# A nanobody on a helical face of a DUF4351 protein

The binder covers a helical surface on a DUF4351 domain-containing protein from Marinospirillum sp., where nonpolar side chains lie among glutamates. Every structure and binding outcome here comes from computation, and none is measured.

Target sequence: MAAVTHESVKKVRGYIRELSADEEARRLAFVRERALRDEASQLRYAREQGLKQGEVKGEAKLLSMQIKMKFGEVSQDVVERLNQASAEQLEDWGMKILTAGTLEDLLA

Starting nanobody: DVQLVESGGGLVQPGGSLRLSCAASESIAGFGLMAWYRQGPGEQRELVAVINVGGRTSYADSVKGRFTISRDNAKNMVYLLMSNLRPEDTAVYYCNRLFRGPWGQGTQVTVSS

Predicted starting complex, target first:
Amino acid sequence: MAAVTHESVKKVRGYIRELSADEEARRLAFVRERALRDEASQLRYAREQGLKQGEVKGEAKLLSMQIKMKFGEVSQDVVERLNQASAEQLEDWGMKILTAGTLEDLLA
Amino acid sequence: DVQLVESGGGLVQPGGSLRLSCAASESIAGFGLMAWYRQGPGEQRELVAVINVGGRTSYADSVKGRFTISRDNAKNMVYLLMSNLRPEDTAVYYCNRLFRGPWGQGTQVTVSS
Repeated sequence: MAAVTHESVKKVRGYIRELSADEEARRLAFVRERALRDEASQLRYAREQGLKQGEVKGEAKLLSMQIKMKFGEVSQDVVERLNQASAEQLEDWGMKILTAGTLEDLLA
Repeated sequence: DVQLVESGGGLVQPGGSLRLSCAASESIAGFGLMAWYRQGPGEQRELVAVINVGGRTSYADSVKGRFTISRDNAKNMVYLLMSNLRPEDTAVYYCNRLFRGPWGQGTQVTVSS
């Protein structure tokens, strides 16, 4: 068993400190890499939500135009209701617009 | 951008049949509602038939019982089978997602004796 000398202790202490700095650098790189991935994921999510919102607003606008063509002018309350509708609700109304006899029947 | 190409139109006599086809450049499985529209001479484009992703359908009263919309999500195709055609069915027919543009060139259907 080799005796640990003062020089050996300094060498080992220096090596441990170097390993700790390398581990800290790797941890910082990991944290930075994770933050970049999280930001990219949030940007993709925000982009998807923005496209989804734009699609729903476009569907509401086109449905409003079809309603005006079929039933005439629509009140501001109806316009607001169309603009607040979910995509599922707009699709339900889309399935009904061909057969609805009145605006009240469509929106019921 | 999704491209939709309509085909299958033509000249047919009253009482005849045609099948229109709509080929999409991308998968239609995620589109939700697909529709056929038509536009007669000097008229506004009107909704004719609608089909959801699950295959449920709805039709304008003027074509109910005569027209059948269908979709094949695996082939990215939408169809309109038209039977017992009448002169008033004369129009350019367009396929699209319900309430969406842009529009293709359409396919002309002419019903004339």

Numbering runs sequentially along each chain, with no antibody scheme. At the start, the nanobody's CDR3 loop lies against target E55, E59, L62, L63, Q66 and G94. CDR1 and CDR2 gather around target M95, and framework L47 meets target L98.

Substitutions are always in the binder. Each variant is built on and compared with the current lead, the best design so far.

## Variant 1

Q: Binder G32 in CDR1 grazes target E91, while S58 in CDR2 rests on target M95 and hydrogen-bonds to its backbone. True or false: G32->N + S58->T would boost predicted affinity.

A: True, predicted affinity goes up, and this becomes the current lead. N32 lies against target E91 and hydrogen-bonds to it, while T58 keeps the serine's contacts. An amide is a good partner for a carboxylate, though either substitution could be responsible.

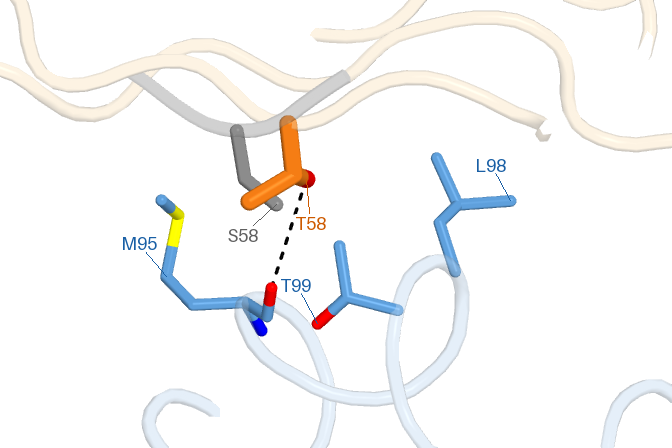
S58->T beside target M95, L98 and T99, with the old side chain gray, the new one orange and target residues blue. Here and below, any dashes link polar atoms that lie close in one sampled model; the discussion ignores those that don't recur across predictions.

## Variant 2

Q: Binder L33 in CDR1 sits against target E91 and M95, and binder L98 in CDR3 against target G94. What's the verdict on L33->G + L98->F?

A: Unfavourable, with much weaker predicted binding. The model cannot place this variant reliably. Glycine removes the side chain covering target M95, a plausible cost, but the pair leaves the cause open.

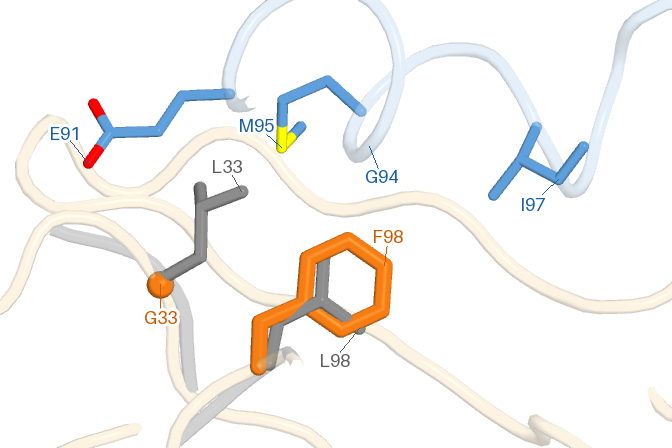
L33->G + L98->F laid onto the earlier pose, with target E91, G94, M95 and I97.

## Variant 3

Q: Binder T58 holds the backbone of target M95, and binder L98 touches target G94. Does T58->S + L98->Y damage the modelled interface?

A: Yes, predicted binding suffers. S58 keeps its hydrogen bond, and Y98 adds one to target Q66 while still touching G94. However, binder F99 loses target L63 and G94, so the new polar contact may come at the expense of nearby packing.

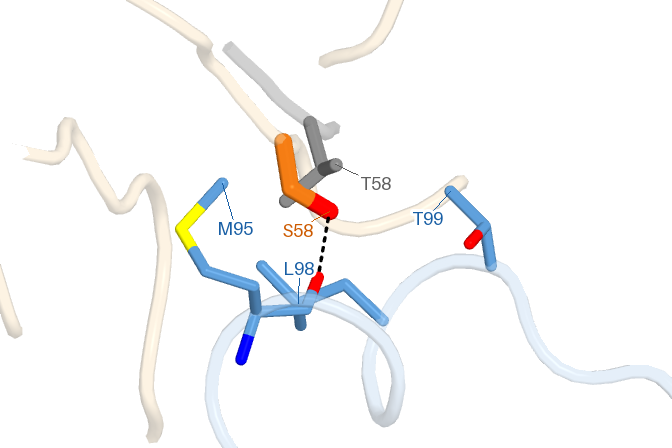
T58->S with target M95, L98 and T99.

## Variant 4

Q: Binder N32 hydrogen-bonds to target E91, and F99 in CDR3 lies against target E59, L62, L63 and G94. After N32->Y + F99->W, does predicted binding go down?

A: Yes, it goes down. W99 reaches further, to target Q66, I97 and the backbone of L90. But Y32 touches target E91 without a hydrogen bond, and binder T58 loses its bond to target M95. Those losses may outweigh the wider coverage.

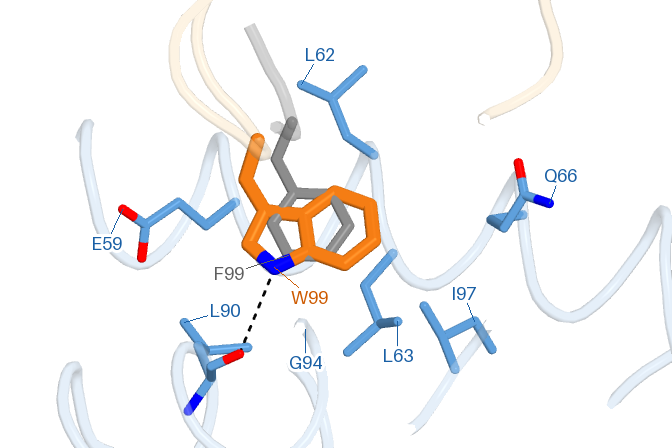
F99->W among target E59, L62, L63, Q66, L90, G94 and I97.

## Variant 5

Q: Binder R56 in CDR2 leans on target M95, and F99 still covers target L62 and L63. What verdict would you give R56->G + F99->W?

A: Unfavourable; predicted binding falls, and the pose is uncertain. Tryptophan at 99 is again part of a losing pair, although removing the arginine's contact with target M95 could also matter.

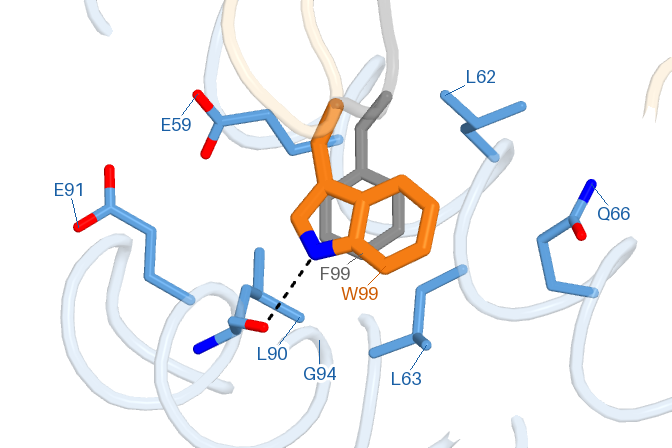
F99->W with target E59, L62, L63, Q66, L90, E91 and G94.

## Variant 6

Q: Binder T57 in CDR2 only brushes target M95, while R100 in CDR3 forms a salt bridge with target E55. Does T57->I + R100->I hurt predicted binding?

A: Yes, it hurts, and no dependable pose emerges. Isoleucine cannot form the salt bridge and may offer nothing in exchange, but its effect is not separated from that of position 57.

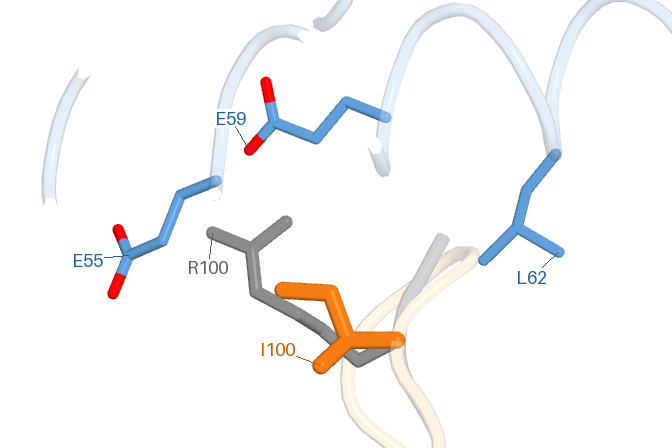
R100->I laid onto the earlier pose, with target E55, E59 and L62.

## Variant 7

Q: Binder Y59 in CDR2 lightly touches target L98 and T99, and binder F99 rests on target E59, L62, L63 and G94. True or false: Y59->W + F99->Y would boost predicted affinity.

A: False; predicted affinity drops sharply, with no reliable pose. A hydroxyl may sit poorly among the target's leucines, or the larger ring at binder position 59 may not fit.

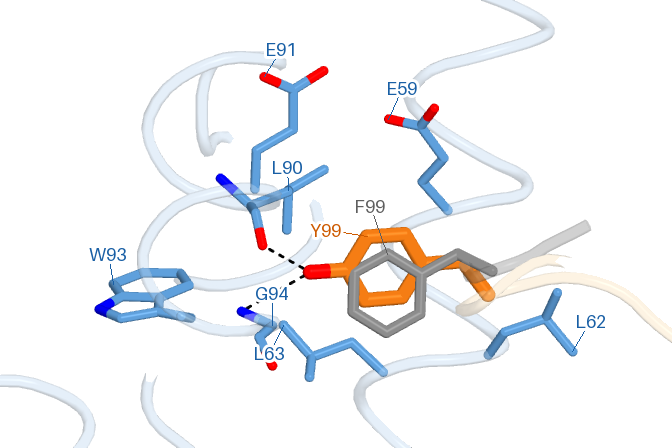
F99->Y with target E59, L62, L63, L90, E91, W93 and G94.

## Variant 8

Q: Binder L98 contacts only target G94. What's the verdict on L98->F alone?

A: Favourable: predicted binding improves, making this the current lead. F98 keeps target G94 and reaches E59 and L63, while binder F99 gives up target L62, L63 and G94. The backbones of framework R45 and L47 now hydrogen-bond to target Q66.

Glycine leaves room on a helix surface, which the flat ring probably fills better than leucine. This result also points to L33->G as the problem in variant 2.

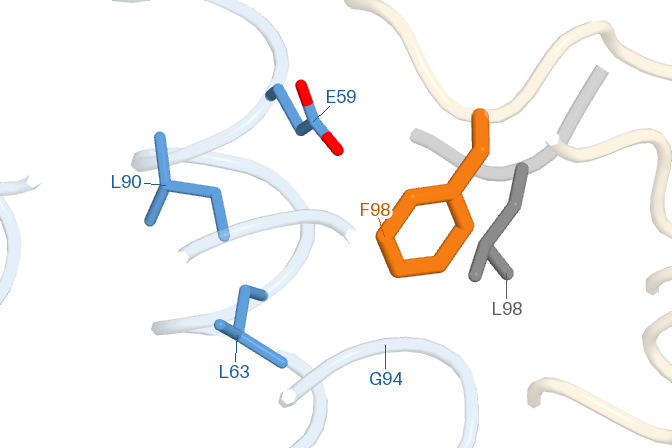
L98->F with target E59, L63, L90 and G94.

## Variant 9

Q: Binder T57 makes only glancing contact with target M95. Does T57->V damage the modelled interface?

A: No, predicted binding holds about level, and the current lead stays. V57 is just as peripheral, though binder F99 loses a contact with target E55. Swapping a hydroxyl for a methyl seems to matter little this far out.

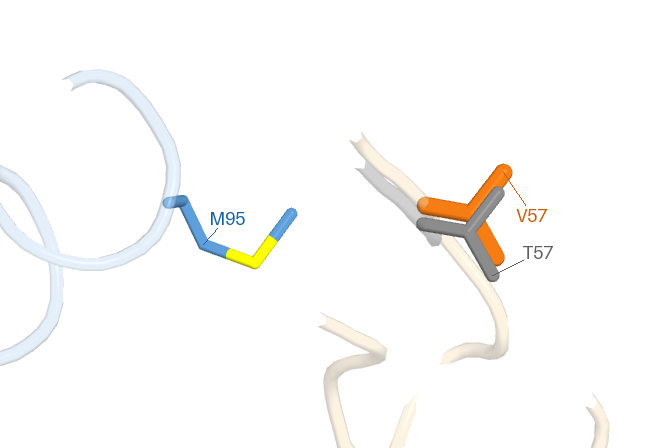
T57->V near target M95.

## Variant 10

Q: Binder L33 now covers target E91, G94 and M95, while I51 in CDR2 hardly reaches M95. After L33->G + I51->V, does predicted binding go down?

A: Yes, it goes down steeply, and the pose is unresolved. Both variants with G33 fare badly, suggesting that the leucine is an anchor, although the conservative change at 51 is not tested alone.

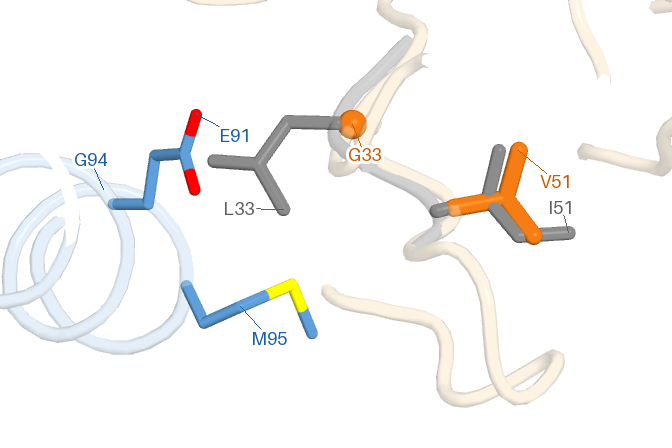
L33->G + I51->V laid onto the earlier pose, with target E91, G94 and M95.

## Variant 11

Q: In the current lead, binder R100 merely skims target L62, and T57 skims target M95. What verdict would you give T57->V + R100->Y?

A: Favourable; predicted binding goes up, and both substitutions carry forward. Y100 lies along target K61, L62 and M65, and its backbone hydrogen-bonds to that of target G58. Binder R97 forms a salt bridge with target E55, and F98 trades target E59 for L62.

Since T57->V alone is neutral, the gain probably comes from position 100, where an underused arginine gives way to a side chain covering a largely nonpolar patch.

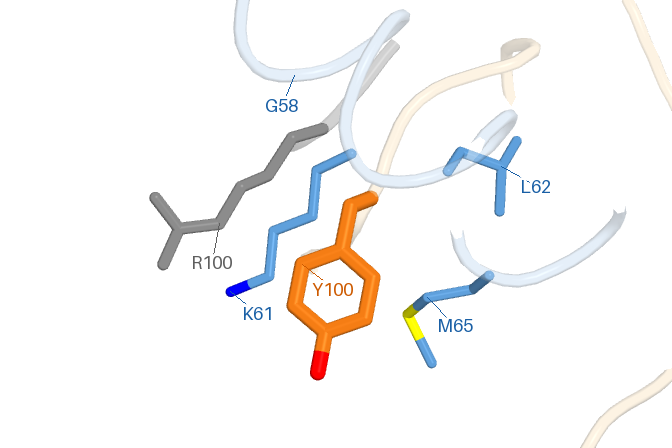
R100->Y with target G58, K61, L62 and M65.

## Variant 12

Q: Binder Y100 lies on target K61, L62 and M65, with a backbone bond to G58. Does Y100->F hurt predicted binding?

A: Yes, it hurts badly. F100 leaves that patch for target E55 and loses the backbone bond, while binder F98 and Y37 both lose target L62. The loop appears to settle differently. The contacts do not explain why removing a hydroxyl does this, since the lost bond belongs to the backbone.

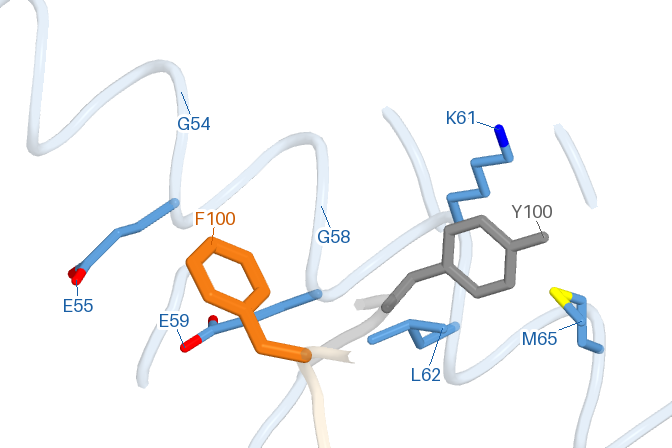
Y100->F with target G54, E55, G58, E59, K61, L62 and M65.

## Variant 13

Q: Binder F99 touches target E55 and G58, and Y100 occupies the patch at target K61, L62 and M65. True or false: F99->I + Y100->M would boost predicted affinity.

A: True, predicted affinity rises, and this is now the current lead. Both new residues keep their predecessors' contacts, including the backbone bond to target G58, and binder R45 regains a bond to target Q66.

Position 100 evidently needs neither a ring nor a hydroxyl. Slimmer side chains may fit the helix more comfortably, but neither substitution can take the credit alone.

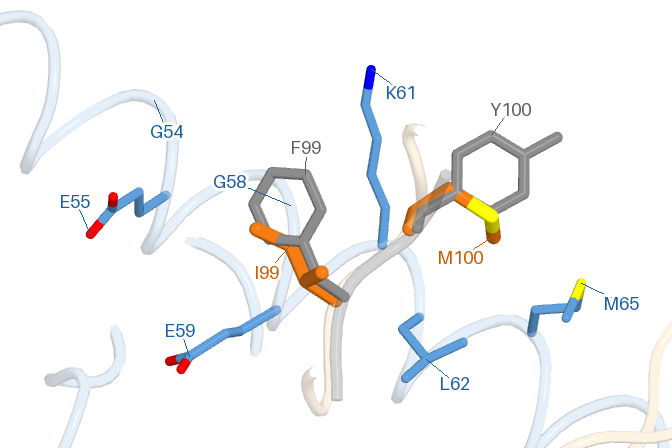
F99->I + Y100->M with target G54, E55, G58, E59, K61, L62 and M65.

## Variant 14

Q: Binder T58 contacts target M95 and T99, and binder I99 rests on target E55 and G58. What's the verdict on T58->S + I99->G?

A: Unfavourable, with far weaker predicted binding. S58 keeps its bond to target M95 but loses T99, and G99 scarcely reaches target L62. Framework contacts with target Q66 and M69 also drop away. Trimming both side chains probably removes useful packing, and glycine may loosen the loop.

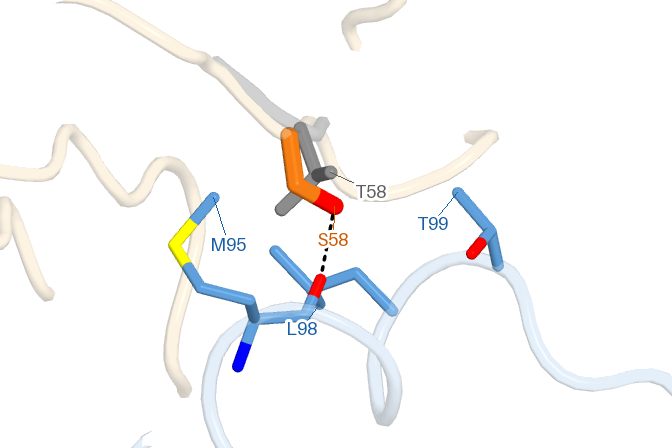
T58->S with target M95, L98 and T99.

## Variant 15

Q: Binder V53 in CDR2 has no stable target contact, and I99 sits on target E55 and G58. Does V53->S + I99->W damage the modelled interface?

A: Yes, predicted binding suffers greatly. W99 adds target E59, and S53 just brushes E91. The hydrogen bond to target E91 passes from binder N32 to N52, while framework Y37 and Q44 lose target L62 and M69. The bulky ring may shift the binder, though it is not tested alone.

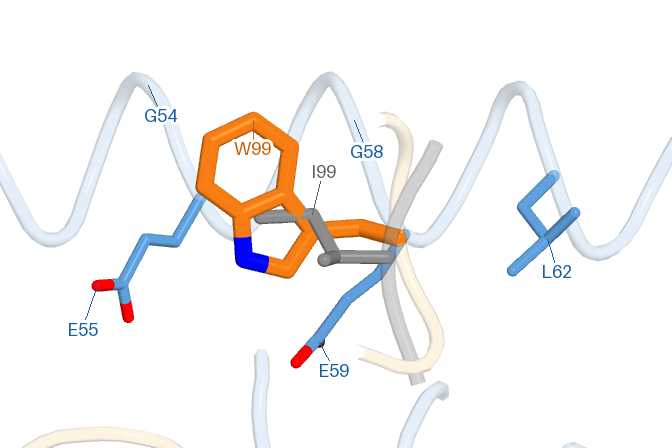
I99->W with target G54, E55, G58, E59 and L62.

## Variant 16

Q: Binder M100 covers target K61, L62 and M65 and bonds to the backbone of G58. After M100->R, does predicted binding go down?

A: Yes, by a wide margin. R100 forms a salt bridge with target E55 but abandons the patch and the backbone bond, and binder F98 loses target L62. An exposed charge pair seems a poor exchange for that packing.

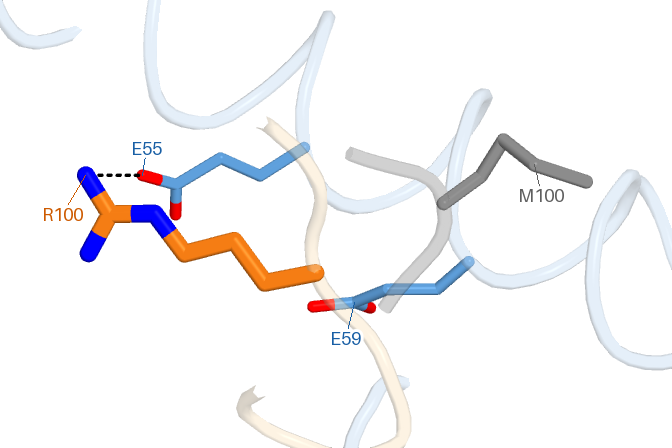
M100->R with target E55 and E59, the old binder laid onto the new pose.

## Variant 17

Q: Binder L33 lies against target E91, G94 and M95, and I99 against target E55 and G58. What verdict would you give L33->I + I99->Y?

A: Unfavourable; predicted binding falls a long way, and the placement is doubtful. Isoleucine branches closer to the backbone than leucine and may fit poorly at 33, or tyrosine may be awkward at 99.

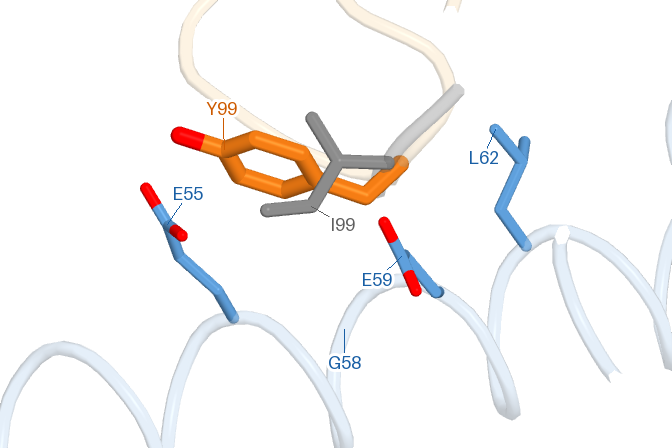
I99->Y with target E55, G58, E59 and L62.

## Variant 18

Q: Binder N32 hydrogen-bonds to target E91, and T58 to the backbone of target M95. Does N32->R + T58->W hurt predicted binding?

A: Yes, severely, and the model finds no trustworthy pose. Arginine could in principle pair with target E91, but both replacements are much larger and may disrupt these short-range bonds.

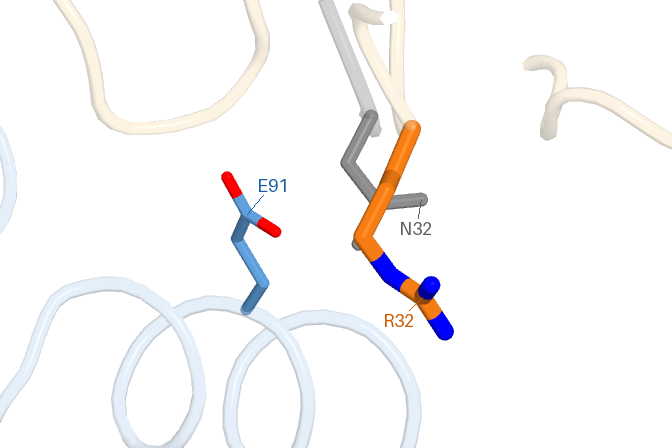
N32->R near target E91.

## Variant 19

Q: Binder F98 contacts target L62, L63 and G94, and I99 contacts target E55 and G58. True or false: F98->L + I99->R would boost predicted affinity.

A: False; predicted affinity is far lower. Binder L98 keeps only target G94, and R99 touches E55 and G58 without forming a salt bridge. Losing the ring's reach to the leucines is a likely cost, consistent with variant 8, though the arginine may contribute.

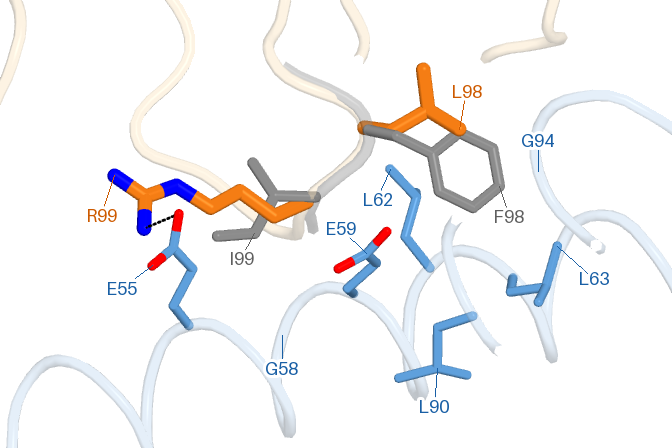
F98->L + I99->R with target E55, G58, E59, L62, L63, L90 and G94.

## The best design

Variant 13 is the best overall, with a confidently modelled interface and far better predicted binding than the start. It carries G32->N + T57->V + S58->T + L98->F + F99->I + R100->M.

Final nanobody: DVQLVESGGGLVQPGGSLRLSCAASESIAGFNLMAWYRQGPGEQRELVAVINVGGRVTYADSVKGRFTISRDNAKNMVYLLMSNLRPEDTAVYYCNRFIMGPWGQGTQVTVSS

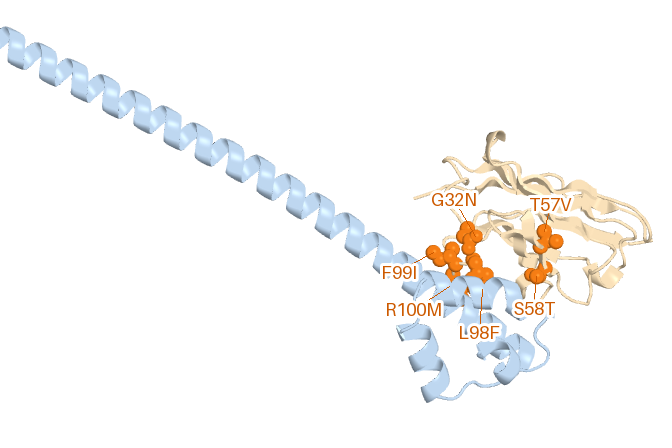
The final complex, with the target pale blue, the binder pale orange and side chains that differ from the start as orange spheres.

## What this target wants

The predictions favor nonpolar packing from CDR3: phenylalanine at binder position 98 across target L62, L63 and G94, isoleucine at 99 beside target G58, and methionine at 100 along target K61, L62 and M65. Tyrosine can also occupy that last patch.

Around target M95, they favor keeping binder L33, V50, N52 and R56, with compact hydrogen-bonding residues at 32 and 58. Binder R97 pairs with target E55, and the framework supports the interface at target L62, Q66, M69 and L98. Binder position 57 accepts threonine or valine.

The clearest things to avoid are phenylalanine or arginine at 100 once that patch is occupied. Glycine at 33, bulky residues at 32 or 58, and tryptophan, tyrosine, glycine or arginine at 99 also look unfavourable, though each appears only in paired substitutions. An added hydrogen bond or salt bridge tends not to help predicted binding when the surrounding packing is lost.